Biochemist: The target is an N-terminal domain-containing protein from Sulfurimonas sp.

Target sequence: MQTQNNNTTEQRHYRKTVIELYTEAVDKVTSSRLSAQQVSASGNNFTGLNNNILANAQKELGYKSNVWFTEKQMQEQNLVQIDEDNYGVILFSTYLKDIEGTNRKEKALRFYKVFNKDALETIPL

Starting binder: SKSLKEIAKEVFEKMKNMSLDEVFSYLQSLLMNSDQPQLLVAALYKEAKRIKASPNASAEEKRAAIYFKKFIAKLESGGGDEDENQ

A model of the two together, with the target as the first chain:
């Protein structure tokens, strides 16, 4: 499971970086043989190692849902973490990036966070 | 057969002679063309840590590890504004 701590402004602490948290999650699942299917909030299947990372997180944290939201999808659906200190699960994948000065796109790489549906609540109107 | 750890060592050996811009282009191409980019990026991070902790690493090796860290920081900065990835 990926975790991090928040601190007050009066204390200095070293936090694990995104790549460090990601690498720890990878190490946990590199020998995994079973992987329950994980699904994005838009209904797409996760694949490969990212699916394994999420399946392990679901099991370790006791989530019943296999549905995961990005920060953008949380914003679009008016969702926030139930636990403000939950920083989600870090994944590494591709996305389509605009090529500056053109109308073309290219694949690029990024780290991003996803949050299990069971870790989220709707913001009251 | 060549492990991801061995590949990572070869990658850092090549980067010893690269400028920052060359490192960024090289790593982008390497990860986009890899069959296992999710595993490879983790293996590269582990090698960068090993180099950082090594009292015997050359200045060129340490510079390559710093450039890798800058590349990774670029990949970490995209949060919040994108739709889901596949």

Structural biologist: Every structure and outcome here is a model's prediction, plausible but never checked by experiment.

Biochemist: The first trial mutates the binder with Q38L and G80L. What happens?

Structural biologist: The pair is predicted to weaken binding greatly. In helix 3, L38 keeps glutamine's backbone hydrogen bond to target Y22 and contacts with L49 and F92, adding N50. Binder loop residue L80 finds no steady partner, and binder A42 loses target T23. These small shifts hardly explain the drop.

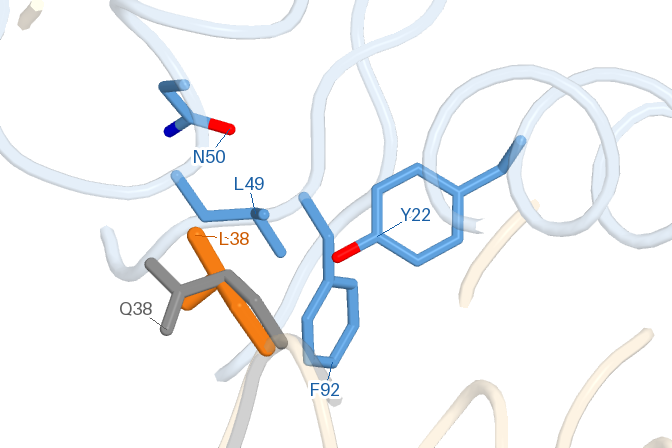
Q38L beside target Y22, L49, N50 and F92, with the old side chain gray, the new one orange and target residues blue. Each close-up shows one of several predicted models, with close polar atoms joined by dashes; the text goes by what most predictions agree on, which may be fewer bonds.

Biochemist: Back on the starting design, what about Y45K with Q86E?

Structural biologist: Predicted affinity is far lower, and the binder cannot be placed reliably. Y45 in helix 3 lies against target I19, E20 and T23, while terminal Q86 meets target N44 and S93. Lysine may replace the broad ring poorly, though either mutation could be responsible.

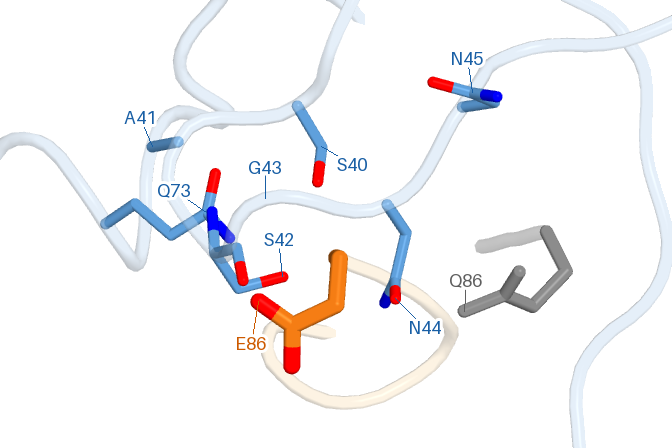
Q86E near target S42, N44 and Q73, with the variant overlaid on the earlier pose.

Biochemist: And Q28K with E76I?

Structural biologist: Predicted affinity is about the same, so neither is kept. K28 in helix 2 only grazes the target, as glutamine does. In helix 4, I76 retains contact with target V18 and F111 but gives up glutamate's hydrogen bond to the I19 backbone, suggesting that bond is dispensable.

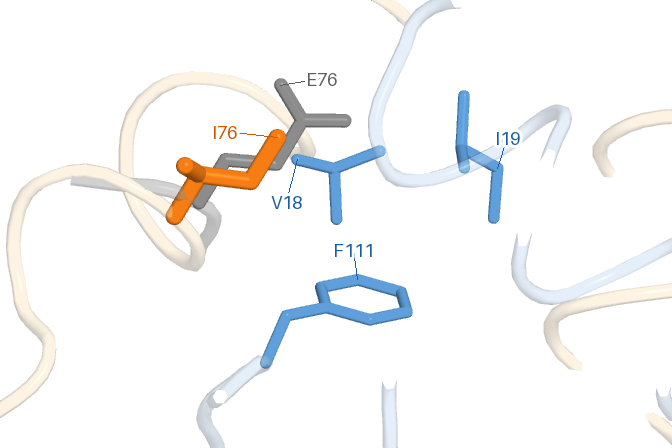
E76I beside target V18, I19 and F111.

Biochemist: How do M32Q and K46Y fare?

Structural biologist: They are far inferior by the score, leaving no trustworthy pose. M32 in helix 2 originally rests against target T94, K107 and L109, and K46 in helix 3 forms a salt bridge with target D27. Tyrosine cannot supply that charge, which may contribute.

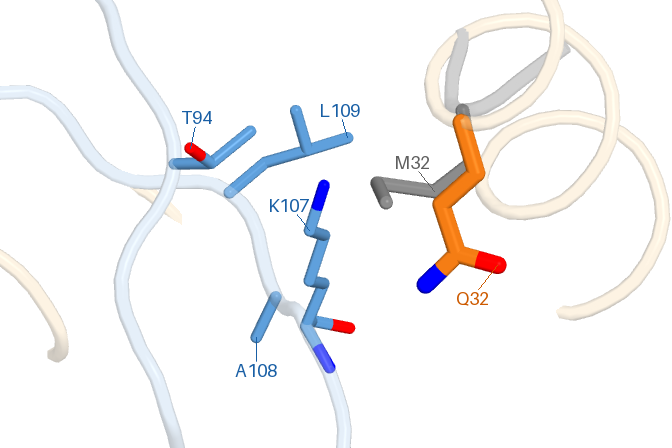
M32Q near target T94, K107 and L109, with the variant overlaid on the earlier pose.

Biochemist: What comes of Y45F with E84D?

Structural biologist: Predicted binding hardly changes, and the starting design stays. F45 covers target I19, E20 and T23 just as tyrosine does, so the hydroxyl seems unnecessary. In the binder's tail, the shorter D84 keeps hydrogen bonds to target S40 and S42 but loses N44.

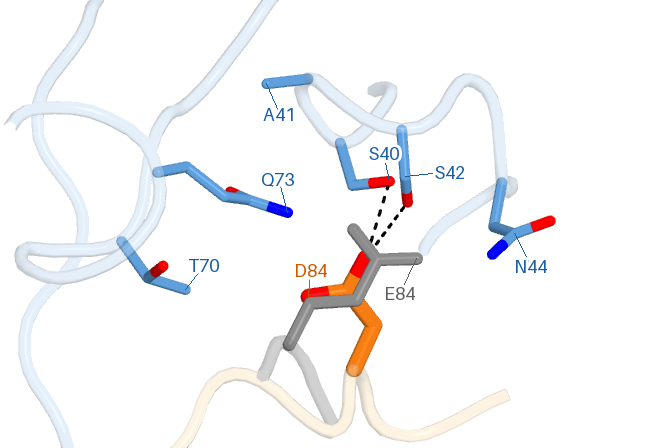
E84D beside target S40, S42 and N44.

Biochemist: Next is V41T with D83E.

Structural biologist: That is predicted to weaken binding sharply. V41 in helix 3 touches the target's Y22 and F92 rings, whereas threonine keeps only F92. Its hydroxyl probably suits this aromatic patch poorly. In the tail, E83 stays against target K72 but loses aspartate's salt bridge.

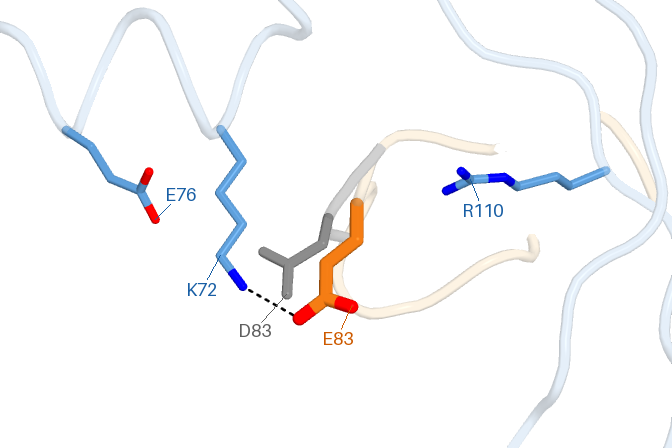
D83E near the target's K72, E76 and R110.

Biochemist: And if D83E comes with E82D instead?

Structural biologist: The design is about level by the score and is not adopted. D82 keeps target Y95 but loses R110, and E83 no longer holds K72 or anything else steadily. These tail contacts appear expendable, which points toward V41T as the previous trial's problem.

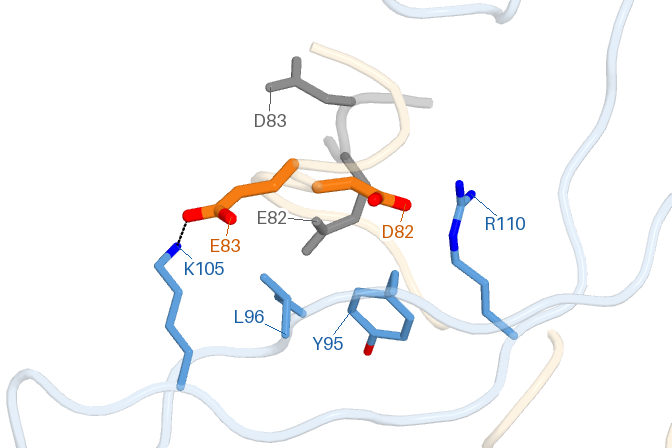
D83E and E82D near target Y95, K105 and R110, with the old binder overlaid on the new pose.

Biochemist: What do L31M and E76N do?

Structural biologist: Predicted affinity falls a long way, and the placement becomes uncertain. L31 in helix 2 normally meets target L109. Asparagine may cover target V18 and F111 less well than glutamate or isoleucine, or methionine may fit L109 badly. The trial cannot separate them.

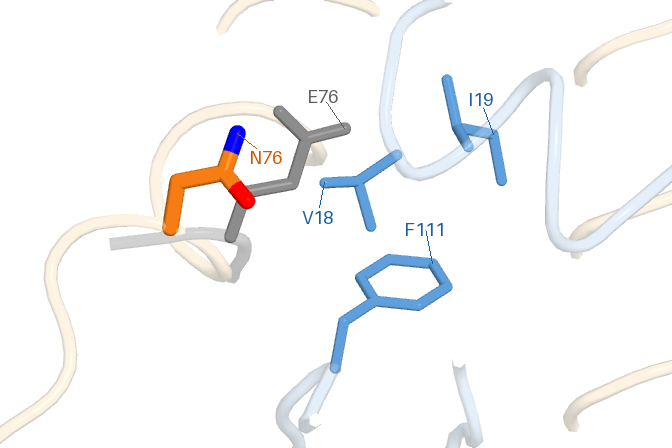
E76N near target V18, I19 and F111, with the variant overlaid on the earlier pose.

Biochemist: How about Q38F with L39F?

Structural biologist: The result is far inferior by the score, with no dependable arrangement. Both original helix 3 residues lie against target L49, and adjacent phenyl rings may be too bulky there.

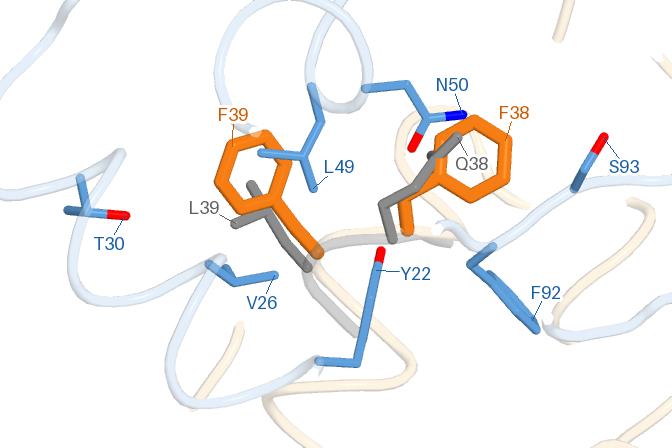
Q38F and L39F near target Y22, L49, N50 and F92.

Biochemist: And L39Q with E84Q?

Structural biologist: They are predicted to weaken binding severely, again without a reliable pose. Binder position 39 loses the leucine facing target L49, and position 84 loses its charge. I suspect the leucine, since a polar amide is a poor partner for L49.

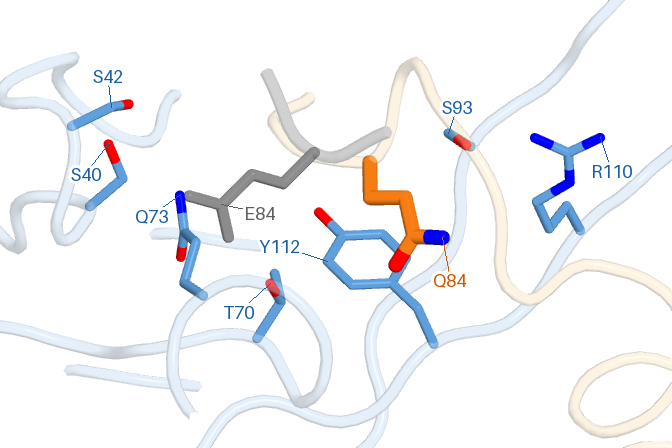
E84Q near target S40, S42, R110 and Y112.

Biochemist: What happens with Q38Y and D83Y?

Structural biologist: Predicted affinity is much lower, and the model cannot settle on a complex. The binder's salt bridge to target K72 already looks expendable, so crowding by Y38 near target Y22, L49 and F92 is a plausible, unproven cause.

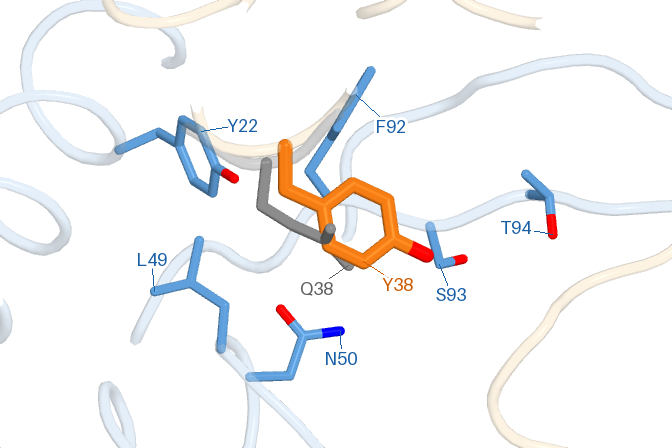
Q38Y near target Y22, L49 and F92.

Biochemist: Then Q38L returns, paired with E84F.

Structural biologist: This is inferior by the score, though less drastically. L38 preserves glutamine's contacts with target Y22, L49 and F92. F84 trades hydrogen bonds to target S40, S42 and N44 for contact with Y95 and Y112. Both Q38L trials lose ground, hinting that leucine is unhelpful there.

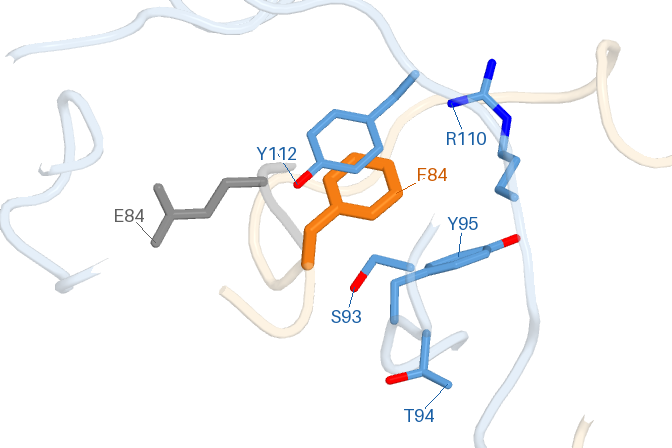
E84F near target Y95, R110 and Y112, with the old binder overlaid on the new pose.

Biochemist: What about V41L with E82G?

Structural biologist: Predicted affinity drops steeply. L41 reaches beyond target Y22 and F92 to I19 and F111, but binder I72 loses contact with F111, and binder L75 loses its backbone hydrogen bond to that residue. The larger side chain may displace helix 4. G82 also gives up most of glutamate's contact with target Y95 and R110.

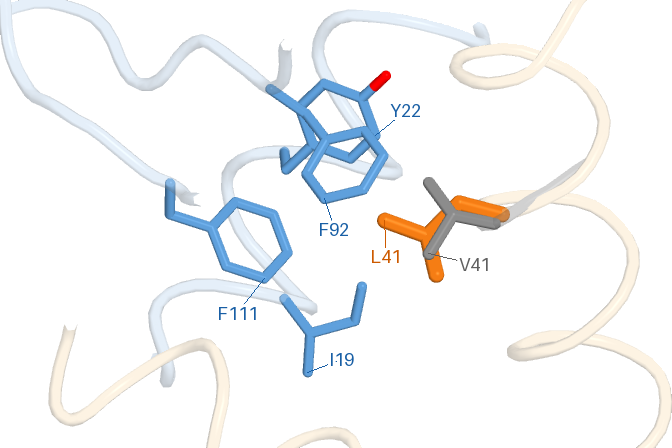
V41L among target I19, Y22, F92 and F111.

Biochemist: And M32S with E84W?

Structural biologist: Predicted binding is essentially unchanged, so the starting design remains the best design so far. S32 loses target T94 and L109 but hydrogen-bonds through the backbone with K107, and binder Q28 gains a bond to that residue's backbone. W84 lies against target Y95, R110 and Y112. Those gains may offset the losses, which include binder L75's bond to target F111.

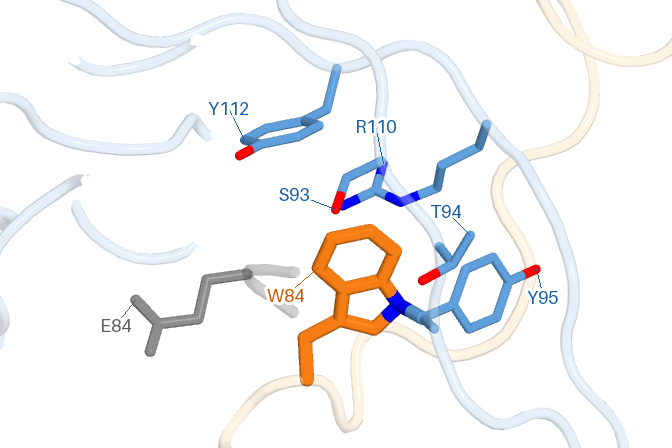
E84W near target Y95, R110 and Y112, with the old binder overlaid on the new pose.

Biochemist: How do M32Y and V41W turn out?

Structural biologist: They are predicted to weaken binding heavily, and no credible pose emerges. Both introduce large rings where smaller side chains fit, M32 against the target's L109 strand and V41 against its Y22 and F92. Crowding seems likely.

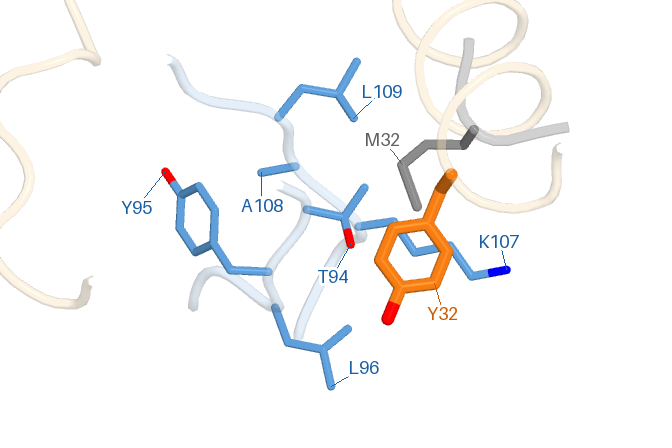
M32Y near target T94, K107, A108 and L109.

Biochemist: What of M32L with A42V?

Structural biologist: Predicted affinity is higher, making this the best design so far. L32 keeps target K107 and L109 and exchanges T94 for A108. In helix 3, V42 adds target Y22 to alanine's contacts with T23 and V26. Binder Q38 now leans against Y22 and loses its hydrogen bond there. Modest branched side chains may fill these surfaces better, though neither mutation is tested alone.

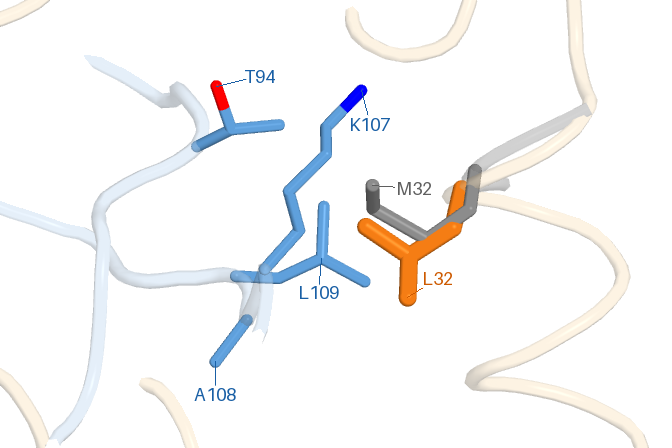
M32L beside target T94, K107, A108 and L109.

Biochemist: On that design, what do Q28M and Q38G do?

Structural biologist: They are predicted to strengthen binding, and both are kept. Where glutamine only brushes the target, M28 settles against A108 and L109. G38 gives up close contact with target Y22, L49 and F92, along with a hydrogen bond to the F92 backbone. The gain could come from methionine's nonpolar contact, relief of crowding at 38, or both.

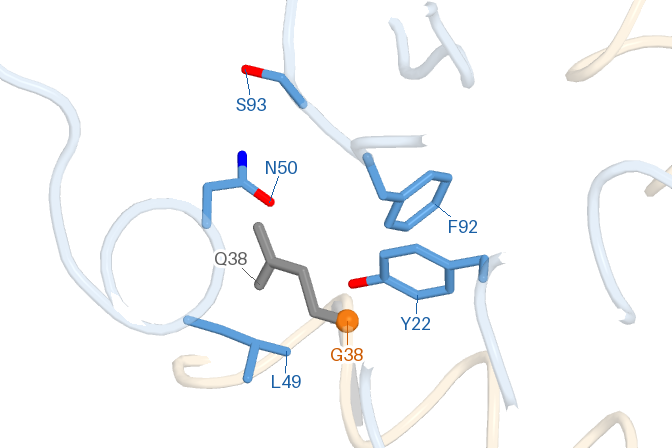
Q38G near target Y22, L49 and F92.

Biochemist: Which design is best overall?

Structural biologist: That one, carrying Q28M, M32L, Q38G and A42V. It is far superior to the start by the score, with a confidently predicted interface.

Final binder: SKSLKEIAKEVFEKMKNMSLDEVFSYLMSLLLNSDQPGLLVVALYKEAKRIKASPNASAEEKRAAIYFKKFIAKLESGGGDEDENQ

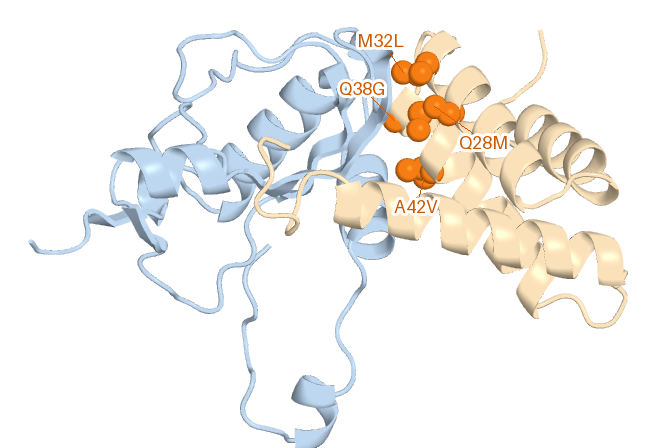
The final complex, with the target pale blue, the binder pale orange and side chains that differ from the start as orange spheres.

Biochemist: So what does this target want from a binder?

Structural biologist: The predictions favor medium-sized nonpolar side chains against its strands and neighbouring helix. Binder M28, L31 and L32 gather around target L109. In helix 3, V41 meets target Y22 and F92, V42 meets Y22, T23 and V26, and L39 meets L49. Tyrosine or phenylalanine at binder 45 covers target I19, E20 and T23, while positively charged K46 pairs with target D27. From helix 4, I72, L75 and E76 surround target F111, with L75 bonding to its backbone and position 76 apparently accepting isoleucine too.

Since mutations come in pairs, the warnings are inferences. The predictions favor little bulk at binder 38 and disfavor leucine or aromatic rings there, larger or polar replacements for V41, and glutamine or phenylalanine at 39. Position 32 tolerates serine in one pairing, but fares badly in those with glutamine or tyrosine. The binder's acidic tail makes no steady contact in the final model, so the predictions favor concentrating on a close fit along the helices.